The target is the spore coat protein U-like protein from Sphingomonadaceae.

Target sequence: MPSMGNKCGALAMALLAFTATSASAYDGTSISVSGRVPTVCQVSIAGSSARPIQAGTNDLGVMNELCNNLAGYTVTLNHPAGLVNSWVEVGSQRIAISPNDTQTVIVDNRAPAYRTEPLRLVLSQAPESATNFSLNAEAKGTIF

Starting binder sequence: DEEEQIKKLKDLLEMIIIAYDYAKNNGVSDGGEEEFNFNLEKSKKIEKAVELFLEIIEEIKKQ

Every structure and binding outcome here comes from prediction rather than measurement.

Q: In the binder's strand, Phe38 makes a backbone hydrogen bond with target Val33. What does p.Phe38Tyr do?

A: It is predicted to weaken binding, so the starting design remains the template, the best design so far. The variant cannot be placed reliably on the target, leaving no contacts to explain why an added hydroxyl should matter.

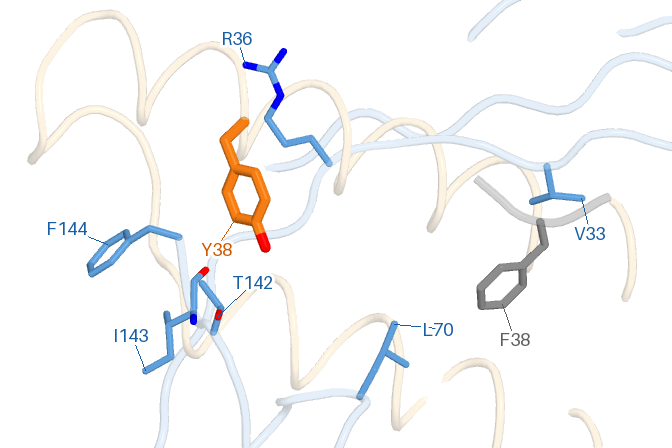
The p.Phe38Tyr variant is laid onto the earlier pose near target Val33, Leu70 and Phe144, with the old side chain gray, the new one orange and target residues blue. The close-ups each come from a single predicted structure, whose polar contacts are dashed; the text follows the consensus of the predictions, so the two can differ.

Q: In the same strand, Asn37 hydrogen-bonds to target Ser32 and rests on Ser34, while Leu40 pairs its backbone with target Ile31. How does p.Asn37Met + p.Leu40Thr fare?

A: The pair is a predicted loss and is dropped. No dependable binding arrangement emerges. Threonine offers less hydrophobic surface than leucine, which may matter, but neither swap can be singled out.

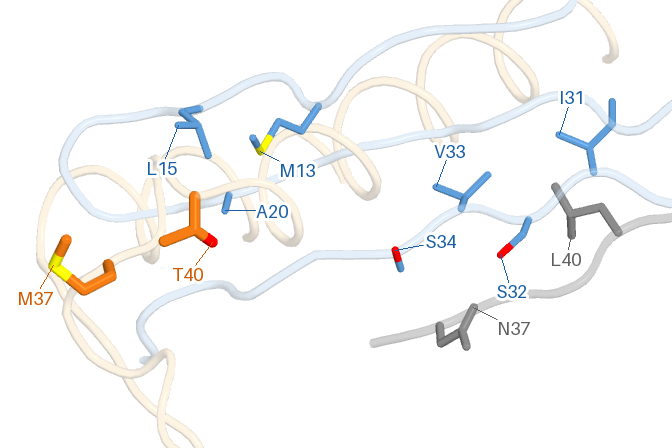
The p.Asn37Met + p.Leu40Thr variant is overlaid on the earlier pose beside target Ile31, Ser32, Val33 and Ser34.

Q: Glu34, early in the binder's strand, pairs its backbone with target Val37 and lies against Thr39. What follows from p.Glu34Gln?

A: It is predicted to strengthen binding and becomes the template. Gln34 keeps the pairing, hydrogen-bonds to target Thr39 and the backbones of Asn68 and Leu70, and touches Asn69. An amide can donate hydrogen bonds as well as accept them, so it probably suits this target loop better than a carboxylate.

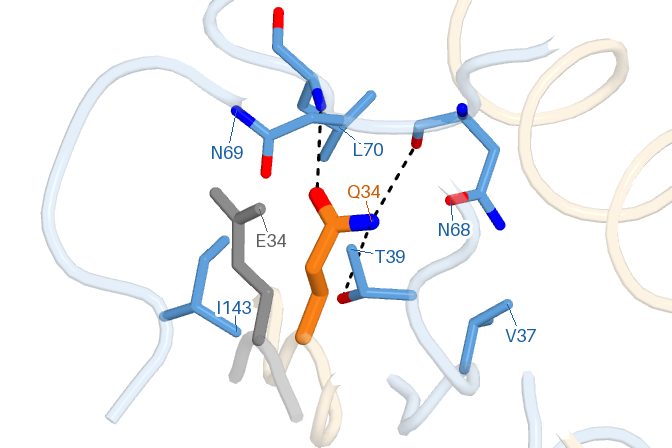
The p.Glu34Gln swap is shown with target Val37, Thr39, Asn68, Asn69 and Leu70.

Q: Binder Phe36 lies along target Val33, Ser34 and Gly35, pairing its backbone with Gly35. What is the effect of p.Phe36Trp?

A: The modelled interface deteriorates, and phenylalanine stays. Trp36 keeps those contacts, reaches target Thr21 and adds a hydrogen bond to the Gly35 backbone, but binder Glu14 loses its bond to the backbone of target Tyr114. The larger ring may shift the fit, though the contacts give no clear explanation.

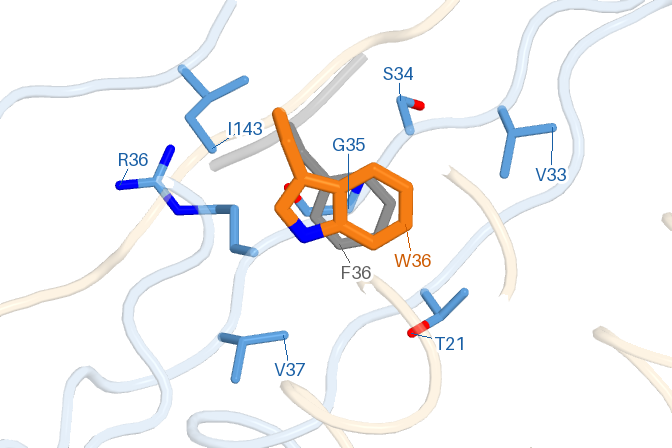
The p.Phe36Trp swap appears beside target Thr21 and Val33 through Val37.

Q: Gly31, in the loop before the binder's strand, grazes target Thr39, and Phe36 lies along target Val33 to Gly35. What about p.Gly31Pro + p.Phe36Trp?

A: This is a large predicted loss, and both swaps are discarded. The complex has no trustworthy arrangement. Since tryptophan alone costs less, proline probably adds to the damage, perhaps by restricting a backbone that glycine leaves free to turn.

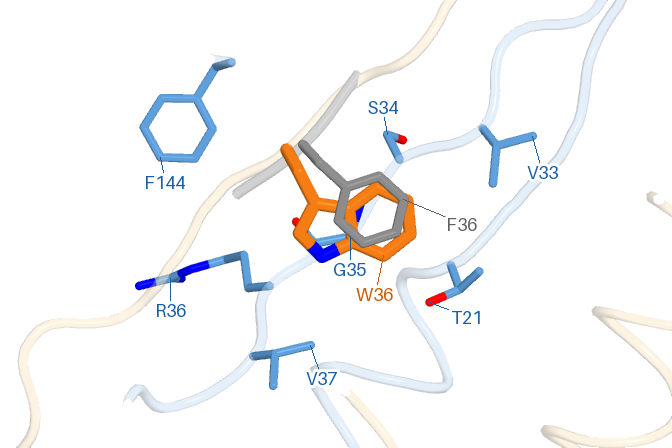
The p.Phe36Trp swap from this pair is drawn with target Thr21, Val33, Gly35 and Val37.

Q: Leu40, late in the binder's strand, pairs with the backbone of target Ile31 and leans on Val33. How does p.Leu40Phe compare?

A: It is far superior by the score and is carried forward. Phe40 has the same partners, while elsewhere binder Tyr22 gains contact with target Leu66, and binder Glu33 with target Arg36. The ring may cover the hydrophobic Val33 more fully, but the contacts alone do not account for so large a change.

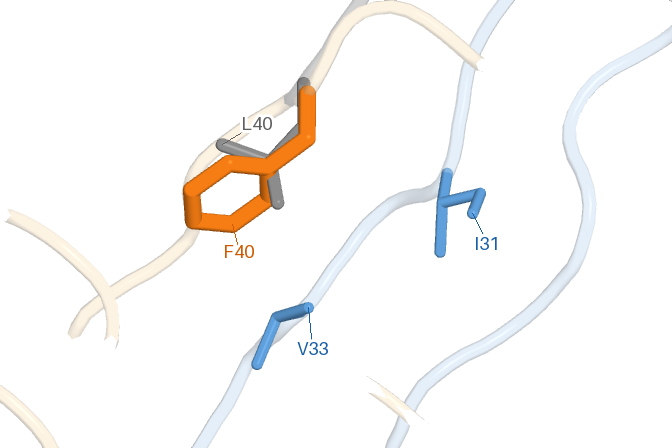
The p.Leu40Phe swap is shown against target Ile31 and Val33.

Q: Met15, in the binder's first helix, touches target Val37, Asn68 and Leu70, and its backbone hydrogen-bonds to Asn68. Lys61, in the second helix, touches target Phe18. What does p.Met15Ser + p.Lys61Glu do?

A: The modelled interface improves, and both swaps join the template. Ser15 adds hydrogen bonds to the side chain and backbone of target Asn68, keeps Leu70 and meets Pro112, while Glu61 only brushes target Thr19. Binder Gln34 now rests on target Val37 and Leu70 but loses its bond to Thr39. A small polar residue plausibly suits Asn68, although the swaps are not tested separately.

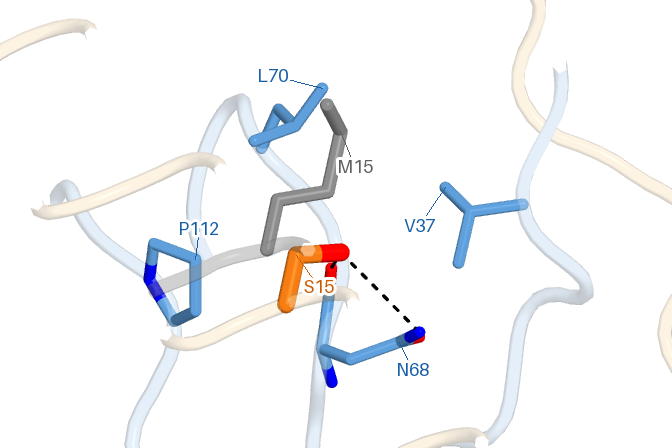
The p.Met15Ser swap sits among target Val37, Asn68, Leu70 and Pro112.

Q: Asn39, in the binder's strand, hydrogen-bonds to target Ser32. What happens with p.Asn39Ser?

A: Predicted binding is about the same, so the template stands. Ser39 only skims target Ser30, Ile31 and Ser32, suggesting that the lost hydrogen bond contributes little.

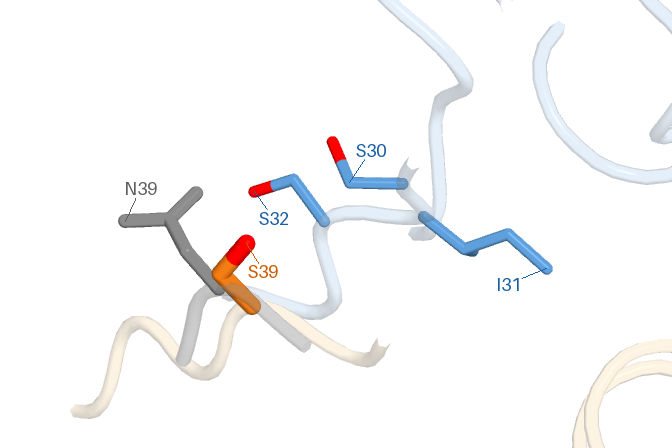
The p.Asn39Ser swap faces target Ser30, Ile31 and Ser32.

Q: Glu33, at the start of the binder's strand, lies against target Arg36 and forms a salt bridge with it. How does p.Glu33Tyr fare?

A: The variant is level by the score and is not adopted. Tyr33 gives up the salt bridge, spreads over target Arg36, Val37 and Pro38, and makes a backbone hydrogen bond with Phe144. Broader packing may offset the lost charge pairing.

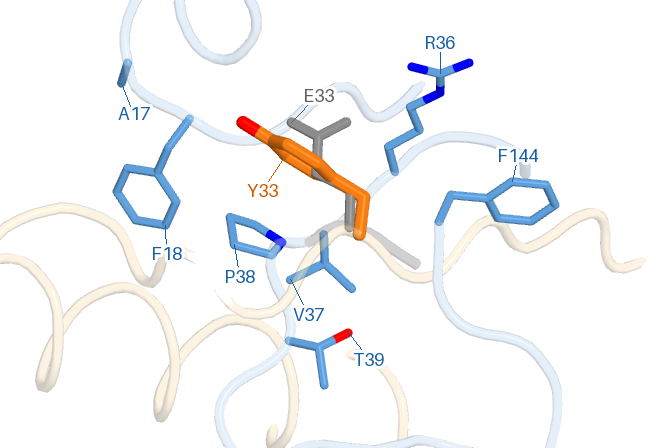
The p.Glu33Tyr swap is shown with target Arg36, Val37, Pro38 and Phe144.

Q: Binder Phe38 still pairs its backbone with target Val33. What does p.Phe38Tyr do on the present template?

A: This time predicted binding hardly moves, and phenylalanine is retained. Tyr38 preserves the backbone bond. The swaps accepted since the first attempt may make the interface more tolerant, so an outcome need not transfer between templates.

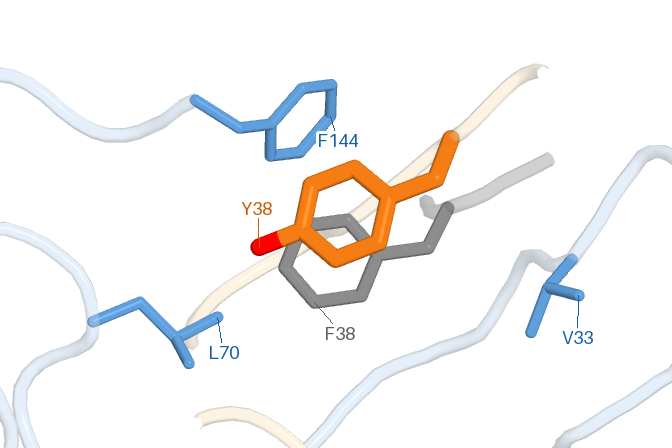
The p.Phe38Tyr swap appears near target Val33, Leu70 and Phe144.

Q: Ala23, in the binder's first helix, has no consistent target partner, while Asn39 hydrogen-bonds to target Ser32. What comes of p.Ala23Val + p.Asn39Val?

A: The pair is expected neither to help nor to hurt and is set aside. Val23 grazes target Pro38, and Val39 lightly touches target Ser30 to Ser32. The bond from position 39 again looks dispensable.

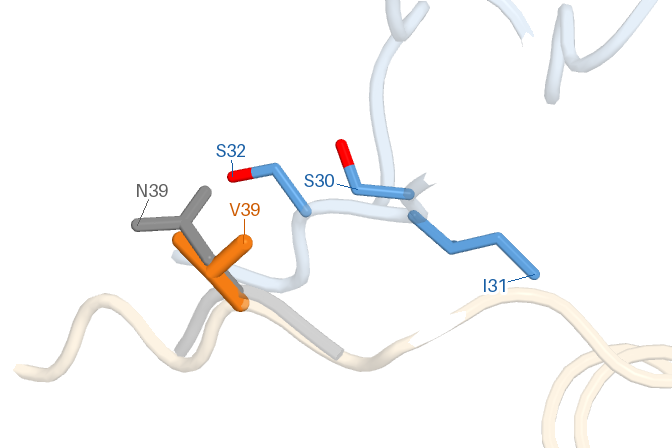
The p.Asn39Val swap is drawn beside target Ser30, Ile31 and Ser32.

Q: Tyr20, in the binder's first helix, rests on target Phe18, and Glu33 forms its salt bridge with target Arg36. What is the result of p.Tyr20His + p.Glu33Tyr?

A: There is no clear predicted change, and neither swap is kept. His20 still meets target Phe18, suggesting that a smaller ring can serve. Tyr33 again covers target Arg36 to Pro38 and pairs its backbone with Phe144.

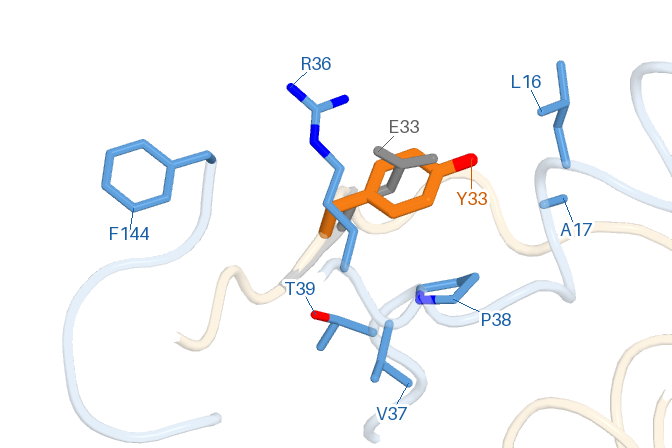
The p.Glu33Tyr swap from this pair lies near target Arg36, Val37, Pro38 and Phe144.

Q: Gln5, near the start of the binder's first helix, makes no lasting contact with the target. What does p.Gln5Glu do?

A: Predicted binding holds steady, as does the template. Glu5 also stays clear of the target, so its charge probably has little to act on.

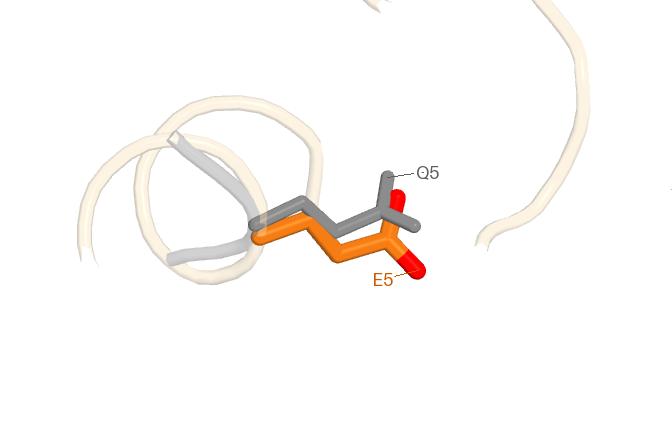
The p.Gln5Glu swap is shown with no target residue close enough to draw.

Q: Binder Glu33 pairs its charge with target Arg36, whereas Glu58, in the second helix, has no regular target contact. How does p.Glu33Tyr + p.Glu58Lys compare?

A: It ties with the template by the score and is not carried forward. Tyr33 lies over target Arg36 to Pro38, now without the Phe144 bond, and Lys58 finds no partner. That bond and the charge at position 58 both seem to matter little.

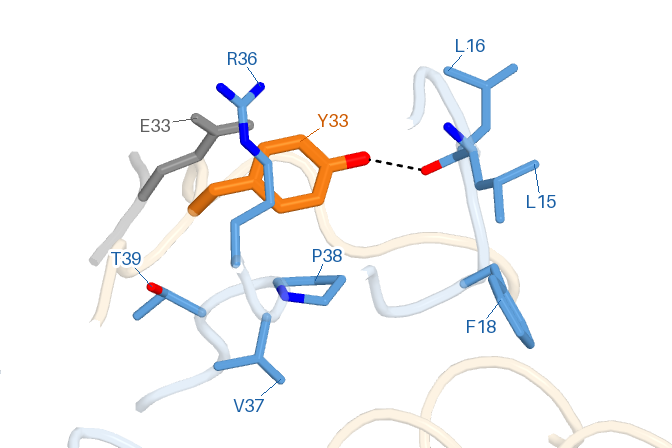
The p.Glu33Tyr swap from this variant is drawn with target Arg36, Val37, Pro38 and Thr39.

Q: Asn37, midway along the binder's strand, hydrogen-bonds to target Ser32 and touches Ser34. What follows from p.Asn37Phe?

A: The modelled interface is about as good as before, and asparagine stays. Phe37 lies across both target serines without the hydrogen bond, so this position appears not to require a polar group.

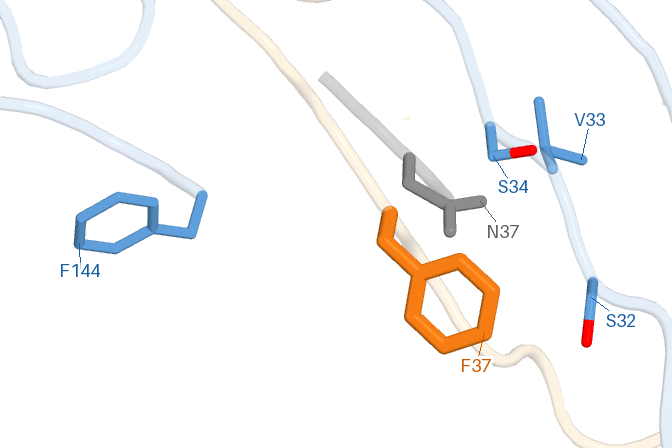
The p.Asn37Phe swap is shown beside target Ser32, Val33 and Ser34.

Q: Leu54, in the binder's second helix, only brushes target Thr21 and Ala23. What is the effect of p.Leu54Phe?

A: It brings no predicted gain or loss and is left out. Phe54 reaches target Ala20 and Val33, but this extra hydrophobic contact apparently adds little.

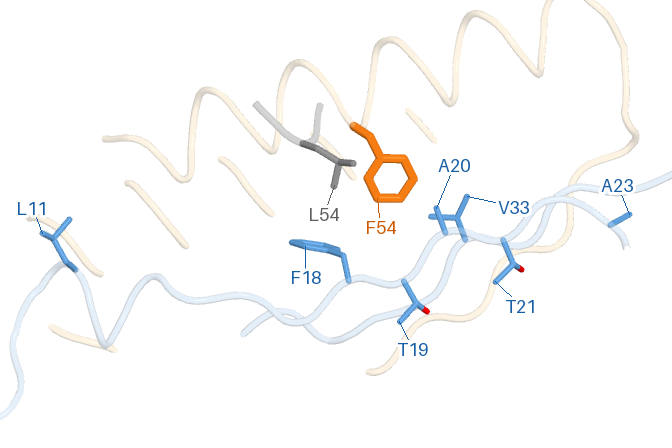
The p.Leu54Phe swap appears with target Ala20, Thr21, Ala23 and Val33.

Q: In the binder's first helix, Ser15 hydrogen-bonds to target Asn68 and touches Leu70 and Pro112, while Tyr20 rests on target Phe18. What does p.Ser15Leu + p.Tyr20Asp do?

A: It is predicted to weaken binding sharply and is rejected. Leu15 keeps its backbone bond to target Asn68 but cannot make serine's side-chain bonds, and Asp20 lets go of Phe18. Binder Asp11 and Glu14 also lose target Pro112, and binder Leu12 loses target Leu70. Bulk at position 15 may displace the helix, and a carboxylate is a poor partner for Phe18, so either swap or both could be responsible.

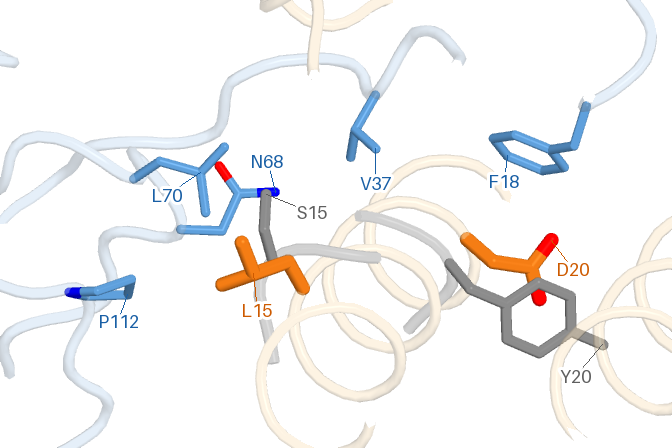
The p.Ser15Leu + p.Tyr20Asp swaps are shown with target Phe18, Asn68, Leu70 and Pro112.

Q: Binder Asn37 hydrogen-bonds to target Ser32 and lies against Ser34. How does p.Asn37Leu fare?

A: Predicted binding is essentially unchanged, and the template stands. Leu37 keeps only the contact with target Ser34. As with phenylalanine, the bond to Ser32 seems optional on this template.

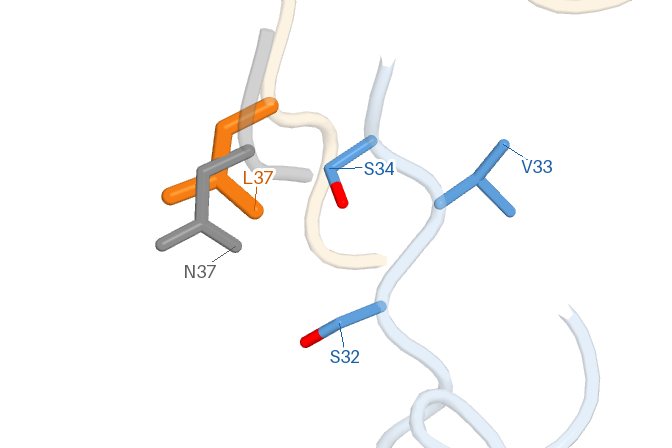
The p.Asn37Leu swap faces target Ser32, Val33 and Ser34.

The best design overall carries p.Met15Ser + p.Glu34Gln + p.Leu40Phe + p.Lys61Glu. It is far superior to the starting design by the score, and its interface is predicted with confidence.

Final binder sequence: DEEEQIKKLKDLLESIIIAYDYAKNNGVSDGGEQEFNFNFEKSKKIEKAVELFLEIIEEIEKQ

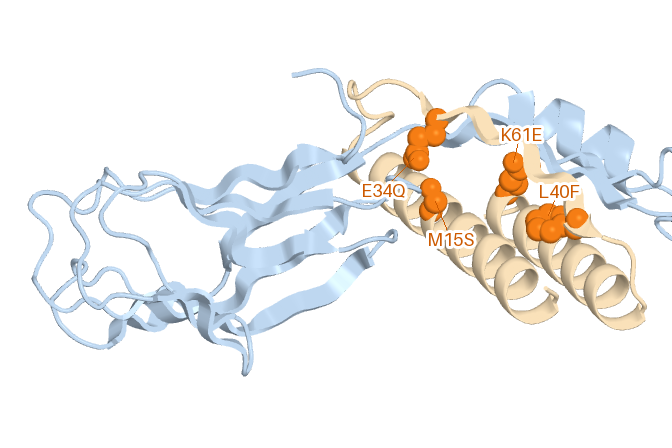
The whole final complex is shown with the target pale blue, the binder pale orange and the side chains that differ from the start as orange spheres.

For this target, the predictions favor a binder that extends the target's sheet. Binder residues 32, 34, 36, 38, 40 and 42 pair their backbones with target Thr39, Val37, Gly35, Val33, Ile31 and Thr29, respectively. Along that strand, they favor phenylalanine over leucine at position 40, against target Val33, and phenylalanine over tryptophan at 36. At 34, they favor a neutral amide that can hydrogen-bond to the target's Asn68 to Leu70 loop.

The binder's first helix meets the same loop. There the predictions lean toward a small polar side chain at 15 and a ring at 20 against target Phe18, although both inferences rest on paired swaps. Binder Ile18 supplies hydrophobic contact with target Leu66, Ala113 and Tyr114, but is never varied.

On the final template, binder positions 5, 23, 33, 37, 38, 39, 54 and 58 tolerate the swaps tried without a predicted gain, so added contacts alone are no sign of progress. The predictions argue against tryptophan at 36, especially with proline at 31, against leucine at 15 combined with aspartate at 20, and, on the starting design, against tyrosine at 38 or methionine at 37 combined with threonine at 40.